# A nanobody against a DeoR-like helix-turn-helix protein

The target was a DeoR-like helix-turn-helix domain-containing protein from Bacillaceae.

Target sequence: MSYPSETMLNRIKDIYLYLYENGSATTSELSEQFGLSDRTIQRDINVLQYNGLVESCRKGEWTTTDKKVKIPKNI

Starting nanobody, numbered sequentially along the chain: QVQLVESGGGVVQAGGSLRLSCAASGSSYRILKMAWYRQAPGNVRRLVAAIFIYNSGANYEDSVRGRFTISRDNAENTVSLQMNSLKPEDTAIYYCNVGSRDLSTGRFEDSWGQGTQVTVSS

Predicted complex (target, then binder):
């Protein structure tokens, strides 16, 4: 059973992968990269942060943690 | 890799219209963004309009809002820019831009067309 929609899961995964590949990004940079409002980006970040996958490296800037997860490239 | 084929530029009088088209092809990618940028002489390349996969609307530069319409054909992976009420200030080289994720590597990639000249005479 998927609580989030498939589109929401793909969006959140792509944000995580972007942070992983680029090291860090601000909420504003993610908003520009994905064409989403700051509110939507912050909501997606909150999901990732709650799961221990991202953390704030400074105010409004996000980076991935050392928690290891398998995220399929094509999902 | 994504390959881009642009068309539709040219010379038009002020008040006229043009339609630009850009077709993306290739394999093993997911398109995240399709956009048009433009660059006037002596200026930096700037966003004109974009469609993002995760956003139901389109983004426009303020100076073109209401005059230009970006659209995407899902079946053909084609993005178009309908440009109405053209002004001399719209004269620029227009570039198709596609942001994608390579499904084999997982990497994010930006692809750019060769550019097409749009010249609006008064």

All structures and changes in binding described here were computed, not measured.

## Anchors in CDR2 and CDR3

The N55F mutant scored far below the starting sequence. Asn55, in CDR2, had hydrogen-bonded to the backbone of target Gly35. A phenyl ring cannot make that bond and needs more room, and either difference may explain why the mutant could not be placed reliably on the target.

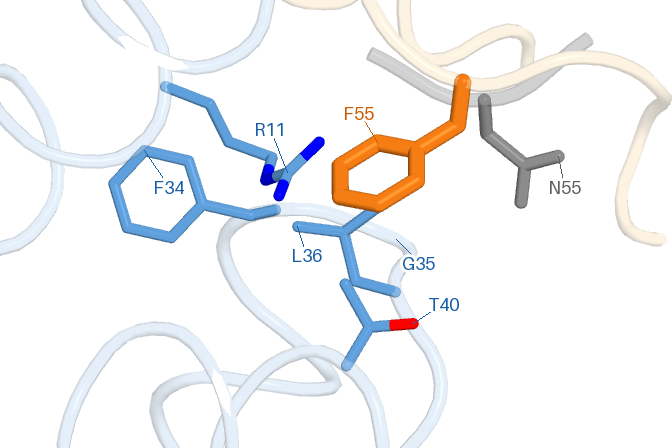
N55F overlaid on the parent pose near target Phe34, Gly35 and Leu36, with the old side chain gray, the new one orange and target residues blue. In every panel, a dashed line is a polar contact in that particular model; some don't hold up in repeat predictions, and the text doesn't count them.

With F108L, the modelled interaction became much weaker. Phe108, in CDR3, had rested against target Asp14, Leu17, Tyr18 and Phe34, while its backbone hydrogen-bonded to Glu21. No dependable binding mode emerged with leucine, suggesting that hydrophobicity alone could not substitute for a broad, flat ring.

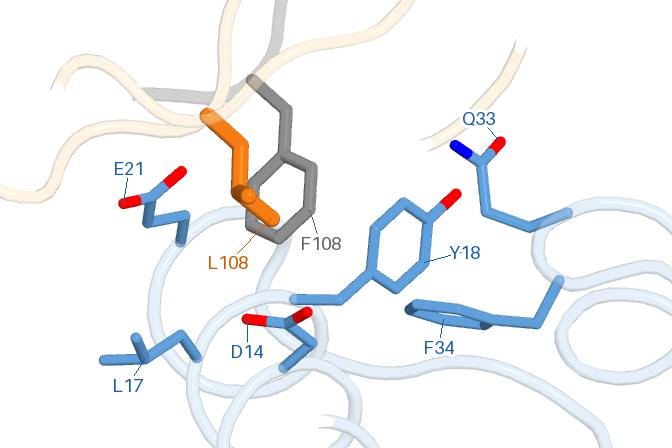
F108L beside target Leu17, Tyr18, Glu21 and Phe34.

The double mutant T105G/R107H scored above the starting sequence and became the parent sequence. CDR3 position 105 only grazed target Lys73, before and after. His107 kept the contact with target Glu21 but gave up the salt bridge made by arginine, so that charge pair appeared dispensable. The contacts did not explain the gain, and neither replacement could be credited alone.

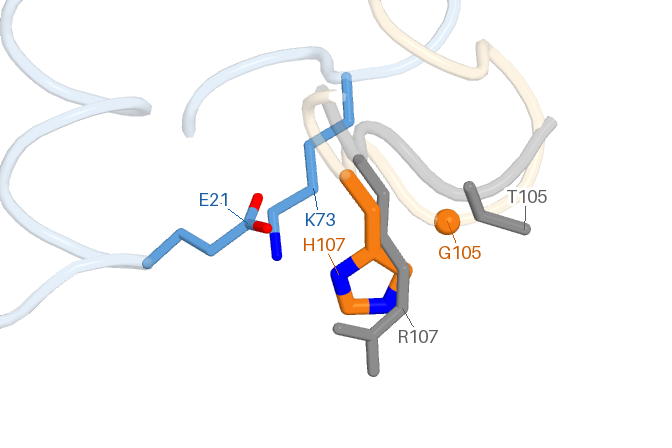
T105G/R107H with target Glu21 and Lys73.

F52M/L103N was expected to be a far weaker binder than this parent. Phe52, in CDR2, had covered target Gln33, Phe34 and Gly35, and Leu103, in CDR3, had leaned on Asn74 and Ile75. The mutant's position on the target was uncertain. Trading a rigid ring for a flexible chain, or a nonpolar side chain for an amide, could each have loosened the fit.

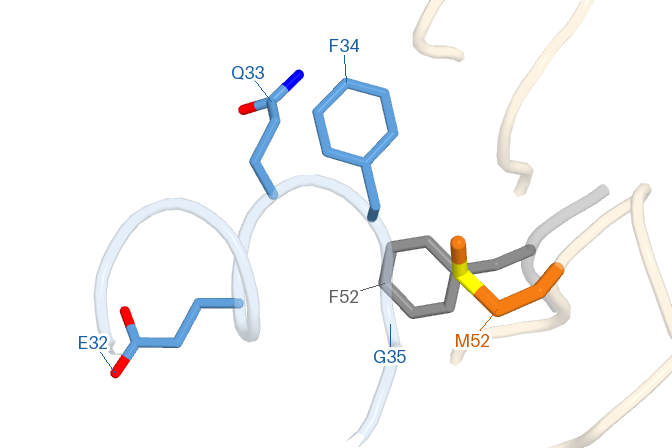
F52M overlaid on the parent pose near target Gln33, Phe34 and Gly35.

## Charged side chains and the surface around target Asp14

G105R/H107K weakened the modelled interaction. Arg105 found no lasting partner, and Lys107 touched target Glu21 without forming a salt bridge. The added positive charge thus brought no new ion pair, although the contacts did not show which replacement was responsible.

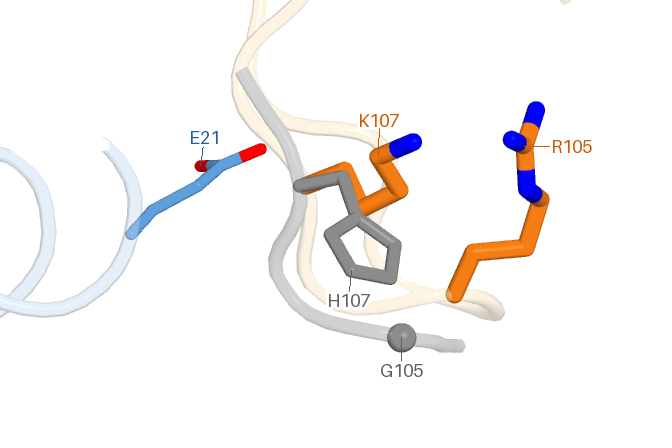
G105R/H107K near target Glu21.

L32F/R101K scored far below the parent sequence. In CDR3, Arg101 had formed a salt bridge with target Asp14, lain against Leu17 and hydrogen-bonded to the backbones of Lys73 and Ile75. Lysine kept only the salt bridge, and the binder's Leu103 lost hold of target Asn74. In CDR1, residue 32 went from brushing target Asp14 and Phe34 to lying against Gln33. Arginine's guanidinium group can donate hydrogen bonds in several directions, so its loss was a plausible cause, but L32F may have contributed.

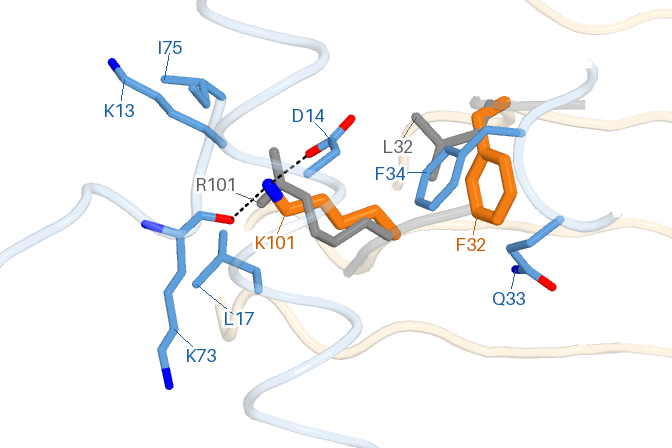
L32F/R101K among target Asp14, Leu17, Gln33, Lys73 and Ile75.

R30K, in CDR1, was expected to give a stronger binder, and it was carried into the parent sequence alongside T105G/R107H. Lys30 preserved the salt bridge with target Asp14 and added contact with Ile75, despite approaching the positive Lys13. The binder's Phe108 meanwhile lost contact with Asp14. The slimmer lysine may have fitted better between Asp14 and Ile75.

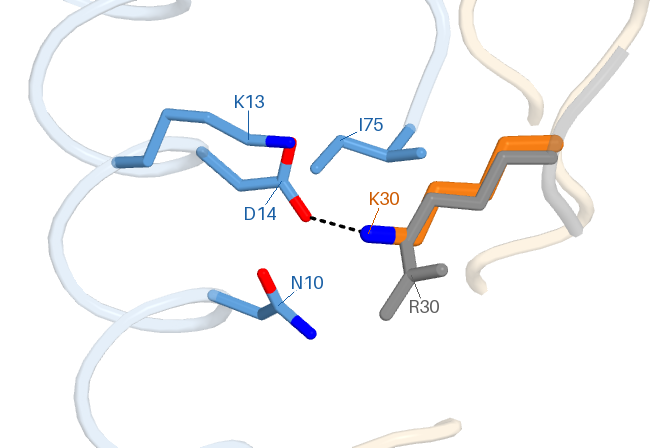
R30K near target Lys13, Asp14 and Ile75.

## CDR3 and its neighbours on the binding face

The modelled interaction became far weaker with F108G. In the parent, the ring lay against target Leu17, Tyr18 and Glu21. Glycine only skimmed Glu21 and Asn22, the backbone hydrogen bond to Glu21 disappeared, and the nanobody shifted. New contacts from the binder's Lys30 and Leu32 evidently did not make up for the missing ring.

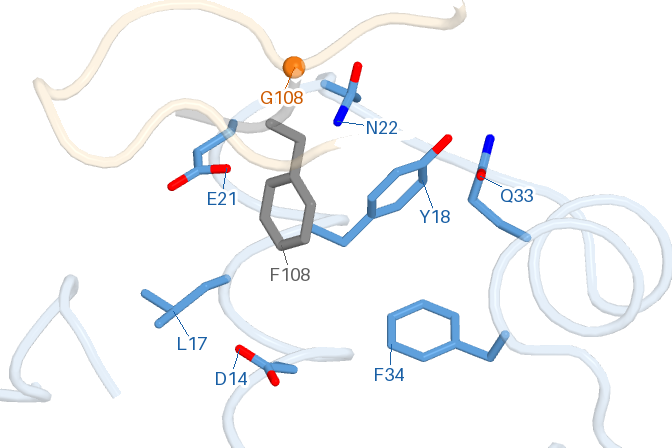
F108G with target Leu17, Tyr18, Glu21 and Asn22.

F52P/R101Y also fell far below the parent's score, and its docking was unreliable. Proline removed the binder's ring from target Phe34 and Gly35 and restricted the CDR2 backbone. Tyrosine could not reproduce Arg101's salt bridge to target Asp14. Either loss might have been enough.

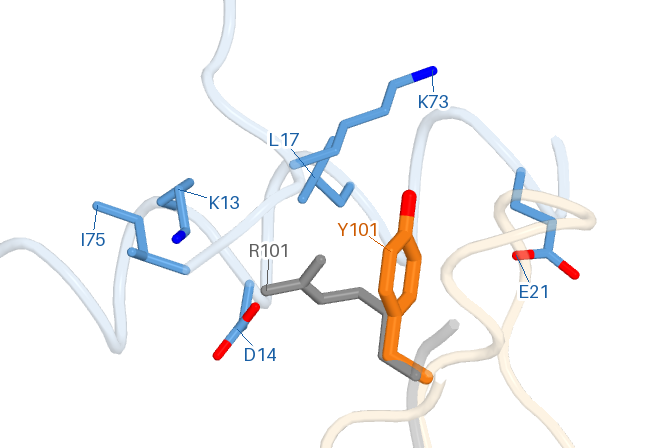
R101Y overlaid on the parent pose near target Asp14, Leu17, Lys73 and Ile75.

G105Q scored about level with the parent sequence and was not kept. Like glycine, glutamine made only glancing contact with target Lys73, consistent with a position at the rim of the interface.

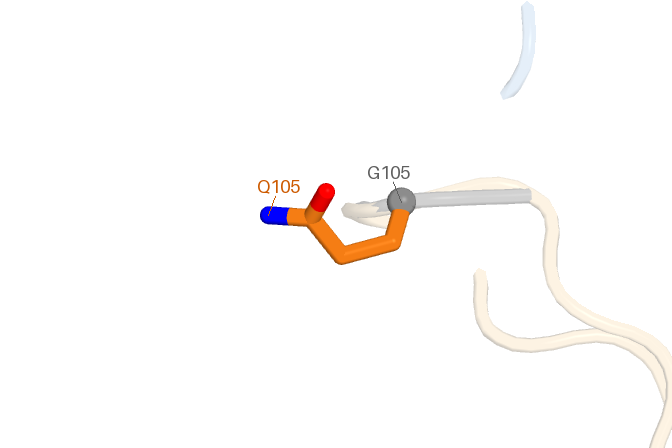
G105Q, with no target residue near enough to be drawn.

K30R/F108Y was expected to be a weaker binder. Arg30 kept the salt bridge to target Asp14 but lost the contact with Ile75. Tyr108 left target Leu17, Tyr18 and Glu21 to lie against Gln33 and hydrogen-bond to it, perhaps drawn by its hydroxyl group, while the binder's Arg101 gained a salt bridge to Glu21. Since K30R undid an earlier gain, the decline could not be assigned to tyrosine alone.

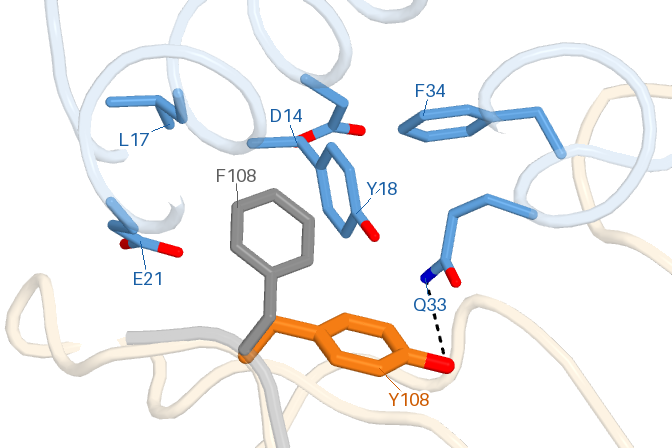
F108Y among target Leu17, Tyr18, Glu21 and Gln33.

F108W scored below the parent sequence. Tryptophan still met target Tyr18 and reached Gln33 and Phe34, but it lost Leu17 and Glu21, including the backbone hydrogen bond. The larger ring system seemed unable to sit where phenylalanine had, though it cost less than leucine or glycine did.

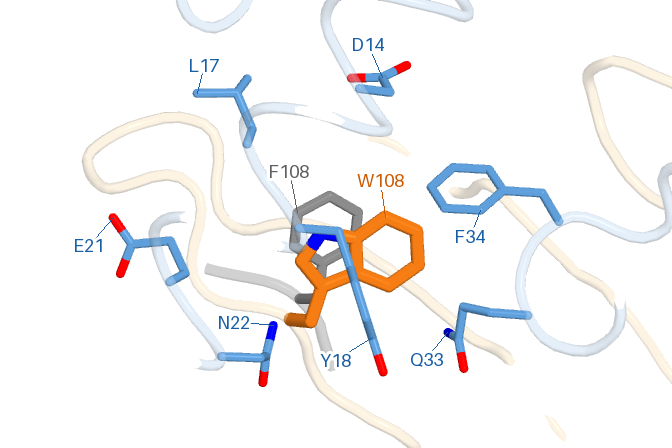
F108W among target Leu17, Tyr18, Glu21, Gln33 and Phe34.

## CDR2 and the target's C-terminal tail

Y54F made the modelled interaction much weaker and left the binding mode unresolved. Tyr54, in CDR2, had nestled against target Thr7, Asn10, Arg11 and Asp14, hydrogen-bonding to Asp14 and the Asn10 backbone. Phenylalanine lacks only the hydroxyl group, which pointed to those hydrogen bonds as a major part of this anchor.

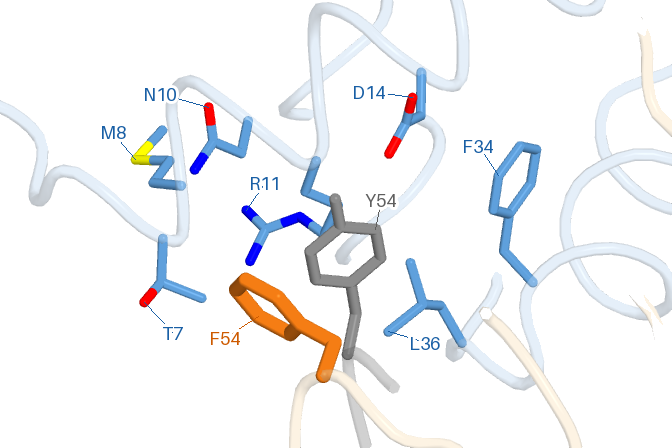
Y54F overlaid on the parent pose near target Thr7, Asn10, Arg11 and Asp14.

The L103G mutant scored below the parent. Leu103 had rested on Asn74 in the target's tail, whereas glycine made only a faint contact with Lys73. The loss of that packing, or added flexibility in CDR3, probably accounted for the decline.

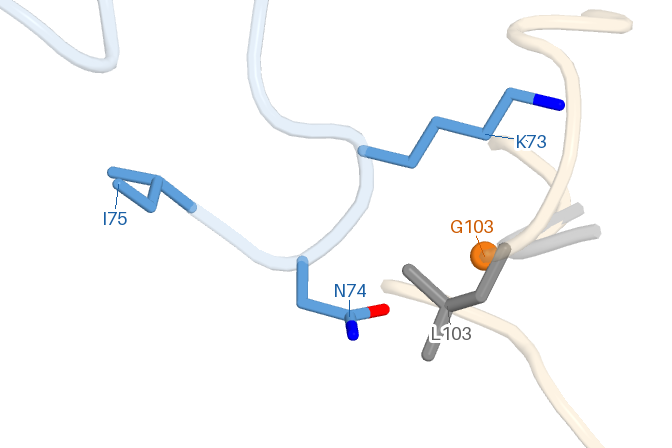
L103G beside target Lys73, Asn74 and Ile75.

N55Q/F108W was expected to bind far more weakly than the parent sequence. Gln55, longer than asparagine by one methylene, lost the hydrogen bond to the target's Gly35 backbone. Trp108 touched target Asp14, Tyr18, Glu21 and Phe34 but lacked the Leu17 contact and the backbone bond to Glu21. F108W alone had cost less, suggesting that the reach of the amide at position 55 mattered.

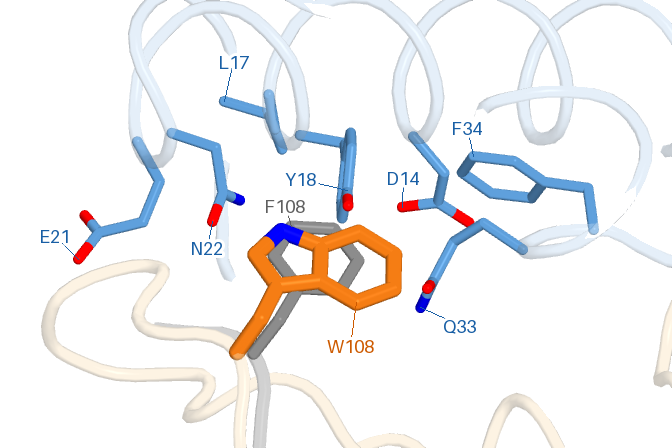
F108W in the double mutant, near target Asp14, Tyr18, Glu21 and Phe34.

For F52V/Y54L, the score dropped far below the parent's, and no trustworthy complex was predicted. Both CDR2 rings gave way to smaller aliphatic side chains. Valine offered less surface to target Phe34 and Gly35, and leucine had no hydroxyl for Asn10 and Asp14. The result agreed with Y54F but did not isolate position 52.

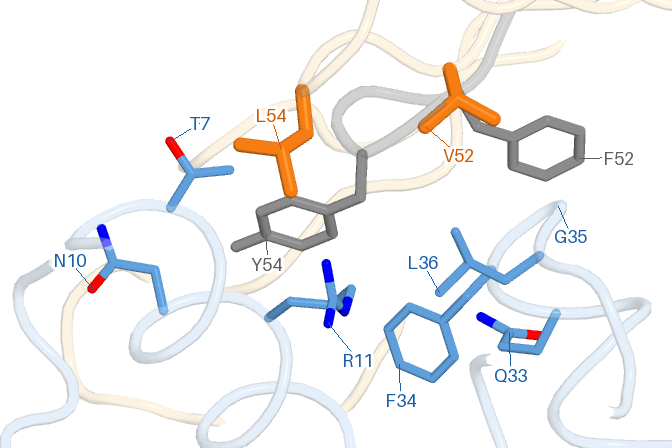
F52V/Y54L overlaid on the parent pose near target Asn10, Arg11, Phe34 and Gly35.

L103G/G105R gave a weaker modelled interaction. Gly103 again lost target Asn74, Arg105 again had no stable partner, and the binder's Phe108 no longer lay against target Glu21. The outcome resembled L103G alone, with no sign that arginine compensated.

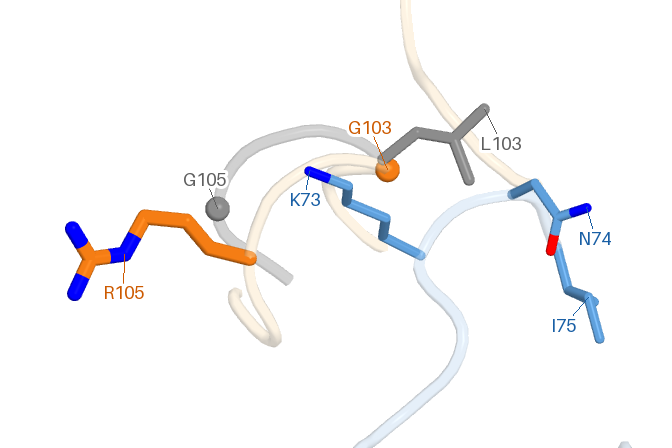
L103G/G105R near target Lys73, Asn74 and Ile75.

## What the target wants from a binder

The best design carried R30K/T105G/R107H. It scored far above the starting nanobody, and its interface was predicted with moderate confidence.

Final sequence: QVQLVESGGGVVQAGGSLRLSCAASGSSYKILKMAWYRQAPGNVRRLVAAIFIYNSGANYEDSVRGRFTISRDNAENTVSLQMNSLKPEDTAIYYCNVGSRDLSGGHFEDSWGQGTQVTVSS

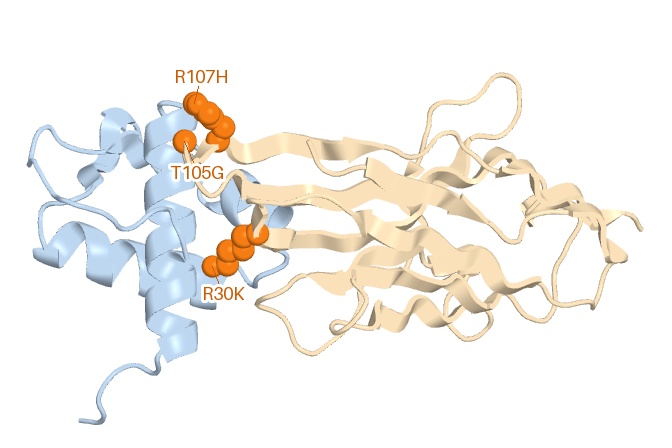
The final complex, with the target pale blue, the binder pale orange and side chains that differ from the start shown as orange spheres.

The predictions favored three binder side chains converging on target Asp14: Lys30, which also touched Ile75; Tyr54, with its hydroxyl group; and Arg101, which also gripped the backbone of the tail. They favored phenylalanine at position 108 against target Leu17, Tyr18 and Glu21, a short amide at 55 for the Gly35 backbone, and leucine at 103 against Asn74. Phe52, over target Phe34 and Gly35, also appeared worth keeping, although it, like Arg101, was only ever changed together with another residue.

At the rim, position 105 accepted glycine or glutamine, and histidine served at 107 without a salt bridge. The predictions argued against adding positive charge there, shrinking or enlarging the ring at 108, removing the hydroxyl at 54, or lengthening the side chain at 55. At these anchors, even close chemical relatives were expected to weaken binding.